Side-chain swaps in a minibinder against a Solirubrobacterales acyl dehydratase

The target is an acyl dehydratase from Solirubrobacterales, and the sequence used here may represent a single domain of the protein.

Target sequence: MADASHIGLEIDRFSFPVEAGKLREWAVAVGGQDVETVPLTFAAVASHHRDQAAMVAALDLDIRRVVVGSVDWEYRAPVRVGDTLTGARVVTGVRTNDRGMTFITIETALRRADGEVAIVQTDTVIELP

The site combines an exposed strand edge with an adjoining helical surface. The starting design is a 67-residue minibinder that lays its first strand along that edge and its first helix against the target's helices.

Starting binder sequence: MIRLRIELPVPLDVDLPTVLVKARKADPRFLDGIPDPDPPPPRRRITSRARALGVIVTATVEYDDDG

Predicted complex (target, then binder):
């Protein structure tokens, strides 16, 4: 069960290559968009480059009681085909309400090779009582 | 600045890309018409919804004019 002692914990690090082939697959799956530019929704594919088991273990979660409530992306700098973004997942908040639901905030900074943060992803994960 | 927010309560082991694909296929208006960020458009907020995996998936794109 997650608690305030987990705030600041780095769950993992990963590499997210922005590959032309994957972009073509994504375009087909979501409706045949031109792949000249990287669509906003492609950021969701970062999830294929990290292991949710790492989060479950790091936070001692009961996966049967955990949902993702929301995912937010803030786009700070351009991402182009051929970039490899490096991601680091950090717990930035843990709050339990009066119903025993624990809200866990996880921030992922996705950095370009030049060190600039291109995308900040914020997940709100909820462990149910 | 551009922000995309996806609201969904789905189990942790559900694949997020799969949710977005299913929502898009269920309702073609889901995430339709996202503005081109260059040149910067007027301030916009676009909200769309679709049902996927037994839940309503809500997507909000907010496109702020930084100047």
């Amino acid at each position: 069960m997650a608690d305030a002692s987990h705030i600041g914990l780095e769950i993992d690090r990963f590499s997210f290559p922005v590959e032309a082939g994957k972009l073509r697959e994504w375009a087909v799956a979501v409706g045949g968009q031109d792949v000249e530019t990287v669509p906003l929704t492609f950021a969701a594919v970062a999830s294929h480059h990290r292991d949710q088991a790492a989060m479950v273990a790091a936070l001692d979660l009961d996966i049967r009681r955990v949902v993702v409530g929301s995912v937010d992306w803030e786009y700070r700098a351009p991402v182009r085909v051929g970039d490899t973004l490096t991601g680091a997942r950090v717990v930035t908040g843990v709050r339990t309400n009066d119903r025993g639901m624990t809200f866990i905030t996880i921030e992922t900074a996705l950095r370009r090779a030049d060190g600039e943060v291109a995308i900040v992803q914020t997940d709100t994960v909820i462990e149910l009582p | 600045m551009i922000r995309l927010r996806i609201e969904l309560p789905v189990p942790l082991d559900v694949d997020l890309p799969t949710v977005l694909v299913k929502a898009r296929k269920a309702d073609p208006r889901f995430l339709d018409g996202i503005p081109d960020p260059d040149p910067p458009p007027p301030r916009r907020r676009i909200t769309s919804r679709a049902r996927a995996l037994g839940v309503i998936v809500t997507a909000t794109v907010e496109y702020d004019d930084d100047g």

No experiment underlies these structures or binding outcomes; all are predictions. Each variant is built on the current lead, initially the starting design, and its swaps are carried forward only if it is predicted to bind better. Swapped residues always belong to the binder.

Variant 1. K25R alters a lysine in the binder's first helix that only grazes target A29. The variant's predicted binding parallels that of the current lead. The arginine rests against A29 and hydrogen bonds to the target backbone at V28 and A29. These bonds may gain little because water can satisfy the same exposed groups.

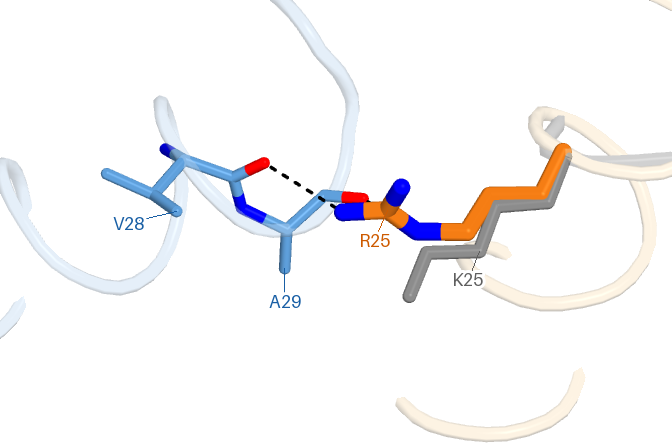
K25R beside target V28 and A29, with the old side chain in gray, the new one in orange and target residues in blue. Only one of the repeated predictions is pictured each time, with dashes for its possible hydrogen bonds; the text follows the consensus of the predictions, so the two can differ.

Variant 2. I2F+P11Y changes a first-strand isoleucine, which contacts target L40 and Y75 and pairs with the Y75 backbone, and a loop proline at the fringe of target V66 and V67. As a result, predicted affinity decreases sharply. The model cannot place this binder reliably, so there are no new contacts to read. A phenyl ring may crowd position 2, or the loop may need proline's rigidity; the two effects cannot be separated.

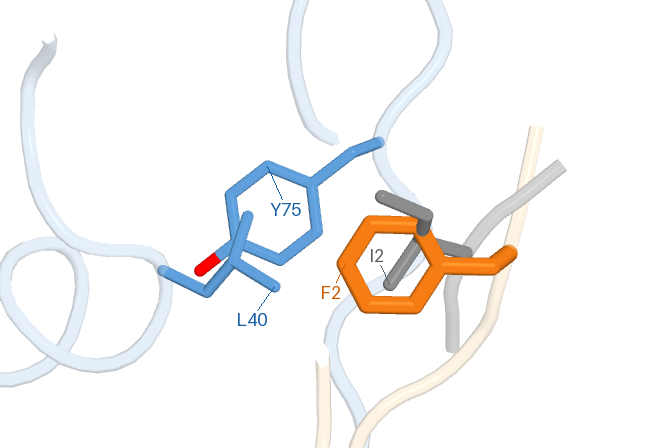
I2F with target L40 and Y75.

Variant 3. R5E reverses the charge of a first-strand residue that lies against target D72 and forms a salt bridge with it. The takeaway is that modelled binding deteriorates. The glutamate puts a negative charge close to D72, and repulsion between the two carboxylates is the likely cause.

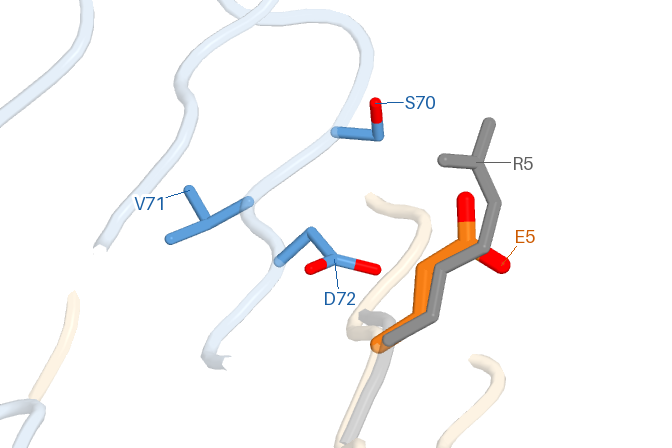
R5E with target S70, V71 and D72.

Variant 4. E7D shortens a first-strand acid that has only marginal contact with target G69 and S70. The variant probably binds about equally well, according to the prediction. Aspartate keeps both the charge and the marginal contact. Nearby, binder R5 gives up its salt bridge to target D72 for a hydrogen bond to S70, and binder P9 meets target V67. The salt bridge therefore appears replaceable.

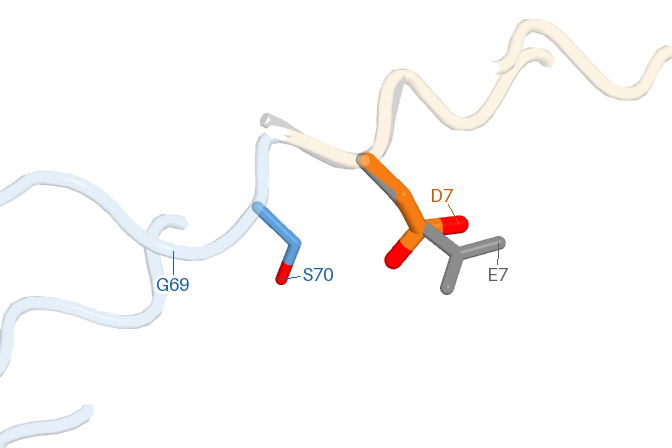
E7D with target G69 and S70.

Variant 5. L20V trims a first-helix leucine that leans on target W26. When introduced into this binder, the swap severely impairs predicted binding, and no trustworthy arrangement of the complex emerges. Valine is shorter and, being branched at the beta carbon, less suited to a helix. It may disturb the helix or its seating in the binder, although there are no contacts to confirm this.

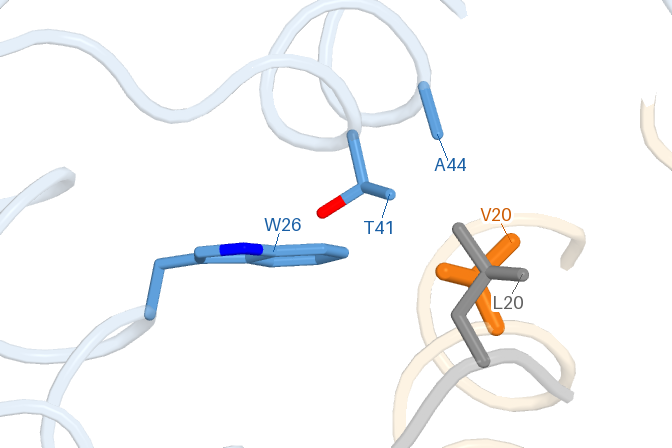
L20V with target W26, T41 and A44.

Variant 6. L8F+L16P replaces two leucines: L8, in the first strand, contacts target V68 and pairs with the G69 backbone, while L16, in the first helix, contacts target A44, V71 and W73. The variant's computed binding is on a par with the current lead's. F8 retains its interactions and extends to target S70 and V71, whereas P16 merely skims A44, S47 and V71. The larger ring may compensate for the smaller proline, which helices often tolerate near their start.

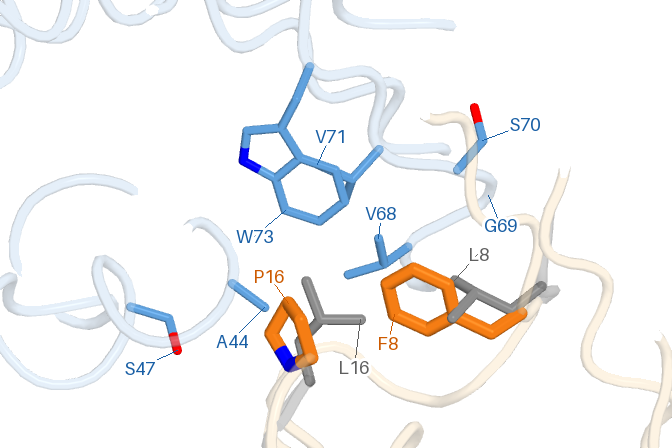
L8F+L16P with target residues including A44, V68, V71 and W73.

Variant 7. E7L puts a hydrophobic side chain in place of the glutamate bordering target G69 and S70. With this swap, expected affinity decreases. Leucine makes the same faint contacts, and binder I34 loses touch with target L40. The local contacts do not explain the decline, but the comparison with aspartate suggests that the negative charge is useful.

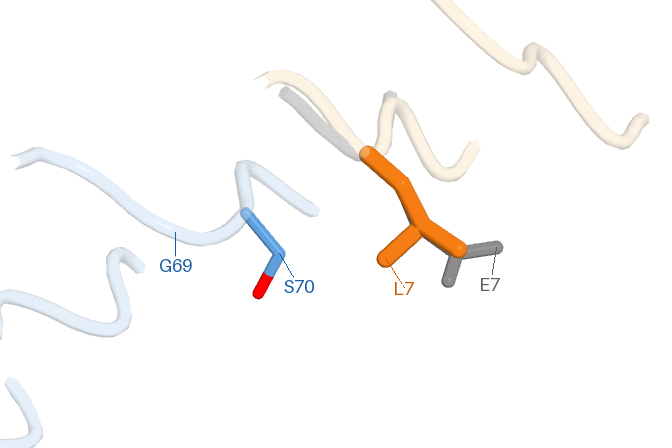
E7L with target G69 and S70.

Variant 8. E7K+L12N reverses the charge at position 7 and changes a loop leucine that contacts target Q52, M55, I63 and V66 and hydrogen bonds to the V66 backbone. The net result is poorer predicted binding. K7 remains peripheral. N12 keeps the backbone bond and meets target I63, V66 and V68, but loses Q52 and M55. An amide is a poor match for that hydrophobic patch, yet removal of the acid at position 7 could equally be responsible.

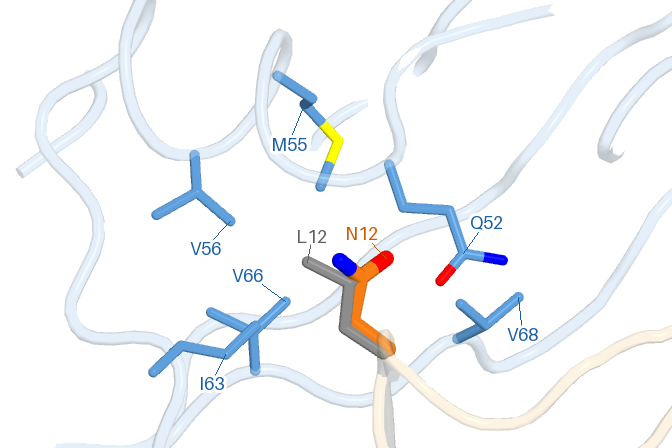
L12N with target Q52, M55, V56, I63, V66 and V68.

Variant 9. E7H places an imidazole at the same strand position, where glutamate brushes target G69 and S70. The prediction is that this variant probably binds worse. Histidine's contacts are just as slight. Only the acidic replacement has preserved predicted binding here, which points to an electrostatic role, perhaps within the binder's own arginine-rich sheet.

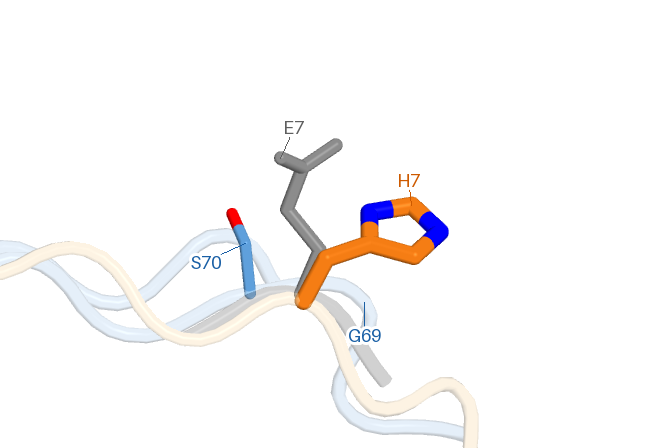
E7H with target G69 and S70.

Variant 10. I56P changes a residue in the binder's third strand that has no persistent contact with the target. In this binder, the swap has no appreciable effect on modelled binding. The proline also stays clear of the target. Elsewhere, binder L31 and P37 reach target V30 and L40, respectively, while binder V21 leaves target W26. Proline usually disrupts strands, so this tolerance may reflect distance from the interface and says little about folding stability.

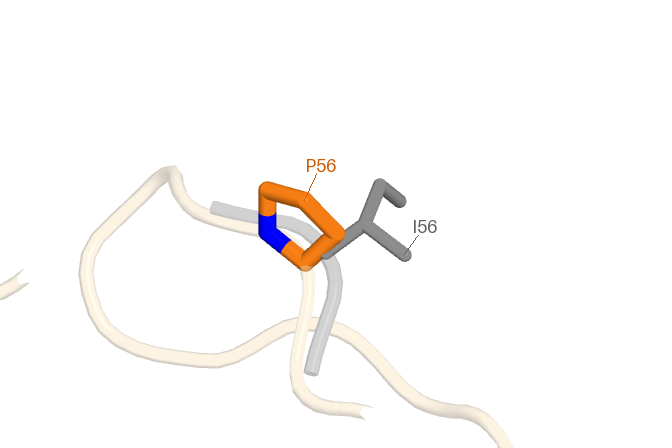
I56P, with no target residue near enough to be drawn.

Variant 11. R5N+L12V removes the arginine paired with target D72 and shortens the leucine that reaches target Q52, M55, I63 and V66. Predicted binding matches that of the current lead. N5 makes only glancing contact with target S70, V71 and D72, and V12 keeps its backbone bond while nestling against target I63, V66 and V68. The R5E penalty thus seems to owe more to repulsion than to a missing salt bridge. Contact with Q52 and M55 also looks dispensable, at least when position 12 stays hydrophobic.

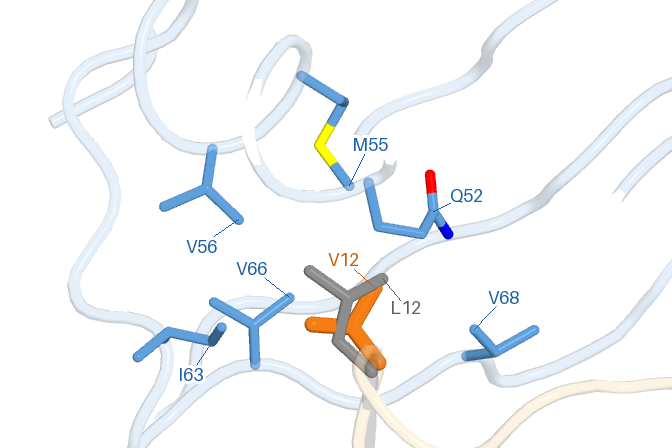
L12V with target Q52, M55, V56, I63, V66 and V68.

Variant 12. I6T introduces a hydroxyl at a first-strand position that contacts target W73 and pairs with the V71 backbone. Following the swap, computed affinity holds. Threonine loses the W73 contact but preserves the pairing and adds a side-chain hydrogen bond to the V71 backbone. Its beta branching suits a strand, and the new bond may offset the lost hydrophobic contact.

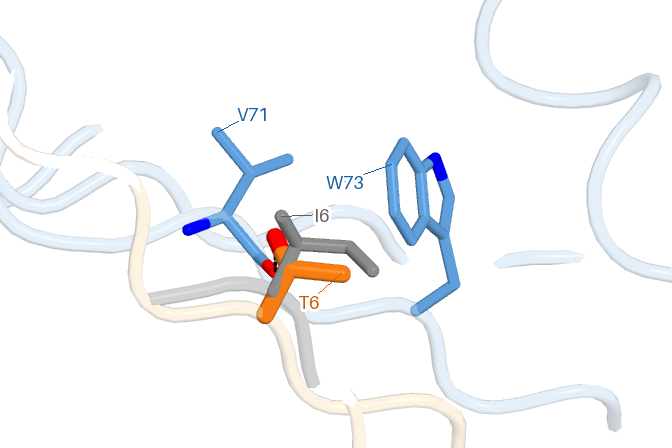
I6T with target V71 and W73.

Variant 13. M1F+P17I changes the terminal methionine, which lies against target E74, and a first-helix proline seated among target W26, A44 and H48. The upshot is that predicted binding deteriorates greatly. F1 still contacts E74, and I17 keeps the proline's partners and adds target V45. Binder L4 and L16 lose contact with target Y75 and V71, respectively, while other contacts form. Isoleucine may wedge the helix out of position, but neither swap is isolated, and the contacts hardly account for so large a decline.

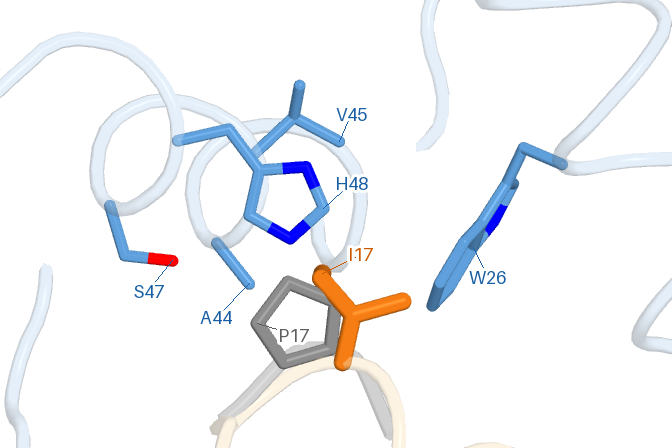
P17I with target W26, A44, V45, S47 and H48.

Variant 14. I2V+L4M alters two first-strand residues that share target L40 and Y75, with L4 also contacting T41 and W73. The variant is predicted to bind about equally well, as far as can be told. Both replacements keep those partners, along with their backbone bonds to Y75 and W73, respectively. This patch seems to accept modest changes in shape among nonaromatic hydrophobic side chains.

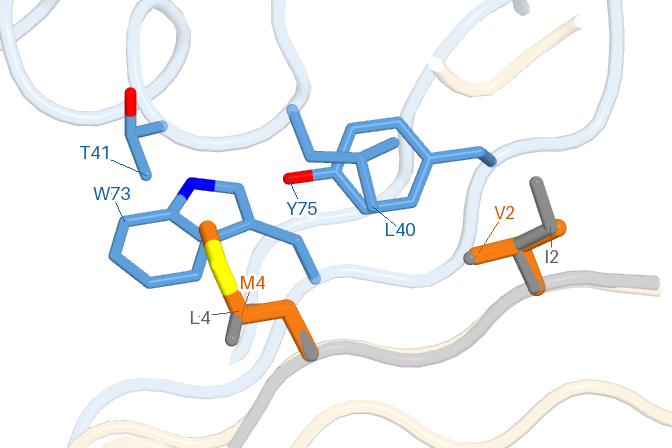
I2V+L4M with target L40, T41, W73 and Y75.

Variant 15. K25L removes the charge from the helical lysine at the edge of target A29. Once introduced, it impairs predicted binding. Leucine makes no lasting contact with the target. Since arginine is tolerated in the same background, this exposed position may prefer a long, charged side chain, though so small a contact change cannot establish why.

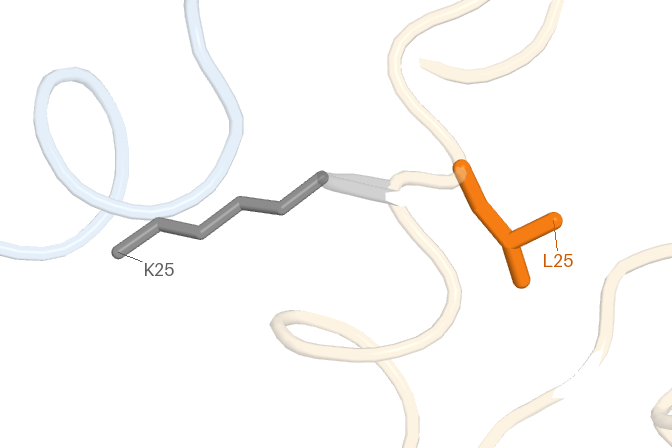
K25L, with the old binder superposed on the new pose and no target residue near enough to be drawn.

Variant 16. V21T+P42R changes a first-helix valine that contacts target W26 and A29 and a loop proline with no sustained target contact. The variant's predicted binding outperforms the current lead's, so both swaps are carried forward. T21 keeps W26 and A29 and adds target V30, while R42 stays off the target. Binder D15, P17 and K25 gain close contact with target H48, V45 and V30, respectively. Binder L20 leaves target W26, and binder R24 loses its bond to the target V30 backbone. The helix may be seated more favorably, but neither swap can be credited alone. Losing the L20 contact is evidently tolerable, so that loss probably does not explain L20V.

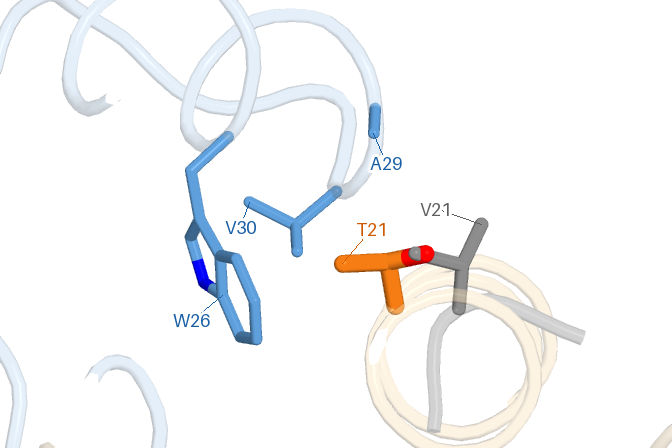
V21T with target W26, A29 and V30.

Variant 17. K25R+V61I changes the lysine that now rests on target V30 and a third-strand valine with no regular target contact. As a result of the pair, modelled affinity decreases. R25 contacts target V30 and G31 and hydrogen bonds to the V28 backbone, while I61 remains away from the target. However, binder L4, P17 and P35 lose contact with target Y75, W26 and L40, respectively. K25R is neutral in the starting design, so either V61I or the changed background may lie behind these losses.

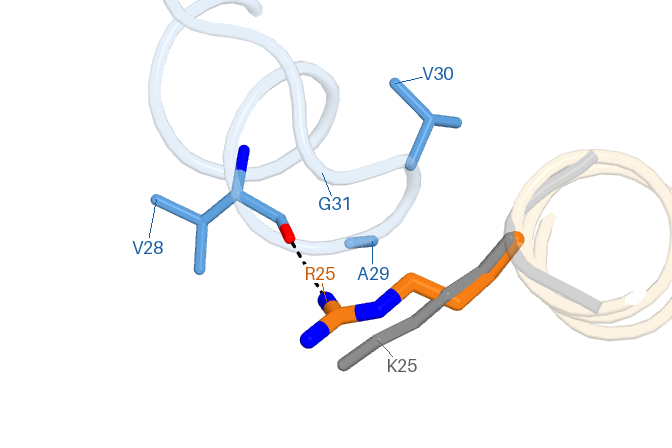
K25R with target V28, A29, V30 and G31.

Variant 18. P35N replaces a loop proline that sits against target L40. The takeaway here is that predicted binding improves, and this variant becomes the current lead. N35 contacts target P39 and T41, forms a backbone-to-backbone bond with L40, and hydrogen bonds through its side chain to the L40 and T41 backbone and the T41 hydroxyl. Unlike proline, asparagine offers both a backbone NH and a side-chain amide. These probably anchor the loop by satisfying exposed polar groups at the start of a target helix.

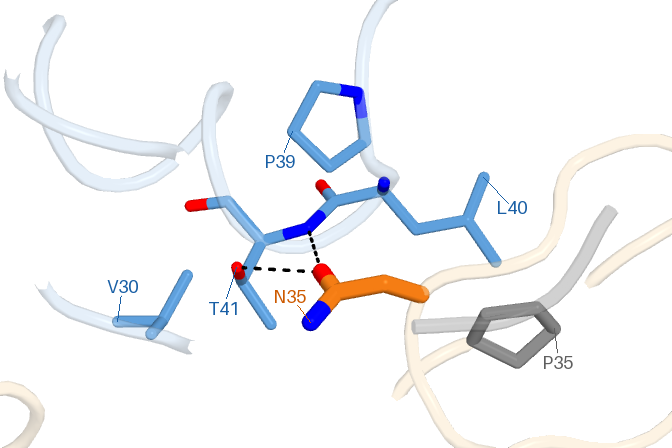
P35N with target V30, P39, L40 and T41, the old binder being superposed on the new pose.

Variant 19. D13S changes a loop aspartate that lightly touches target I63. In the model, the variant probably binds about as well as the current lead, and the swap is not retained. Serine makes similarly slight contact, now with target Q52, suggesting that this side chain contributes little to the interface.

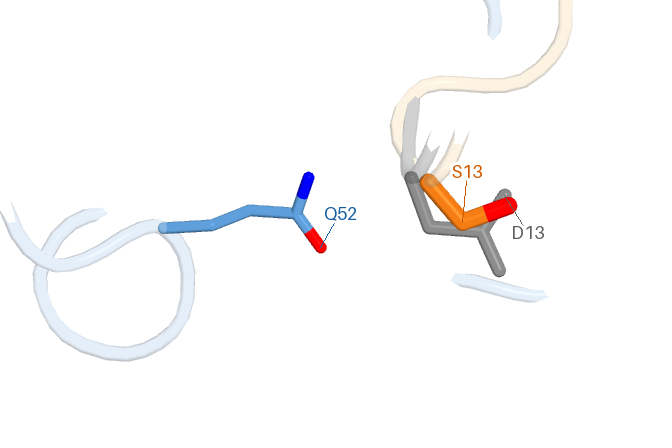
D13S with target Q52.

The best design overall is variant 18, which carries V21T+P42R+P35N. It is predicted to bind far better than the starting design, and its interface is modelled with confidence.

Final binder sequence: MIRLRIELPVPLDVDLPTVLTKARKADPRFLDGINDPDPPPRRRRITSRARALGVIVTATVEYDDDG

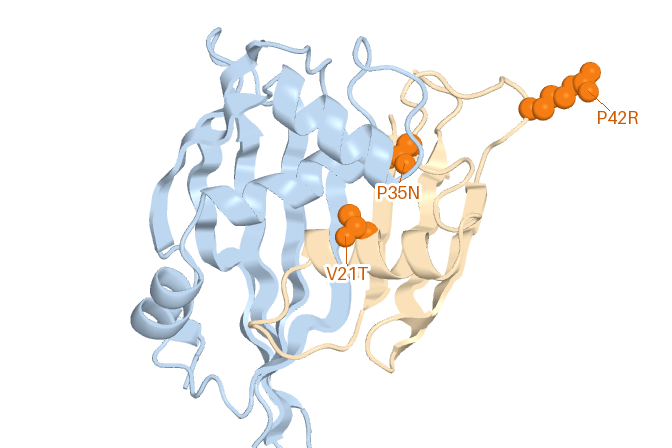
The whole final complex, with the target in pale blue, the binder in pale orange and the side chains that differ from the start as orange spheres.

The predictions favor a binder that pairs its backbone with the target strand from V66 to Y75, through binder positions 2, 4, 6, 8, 10 and 12. Moderately sized hydrophobic side chains suit positions 2 and 4, beside target L40 and Y75, and position 12, beside target I63 and V66. Position 6 accepts isoleucine or threonine. Position 7 favors an acid despite its scant contact, whereas position 5, facing target D72, accepts a basic or neutral polar residue but disfavors an acid.

Against the target's helical surface, the predictions favor keeping binder P17 and L20 near target W26. L20V and the pairs I2F+P11Y and M1F+P17I bring the largest predicted losses and are best avoided, as is leucine in place of the charged residue at position 25. Threonine at position 21 is favored in combination with R42. The most clearly attributable gain comes from asparagine at binder position 35, whose backbone and side chain both supply hydrogen-bonding partners to the target around L40 and T41.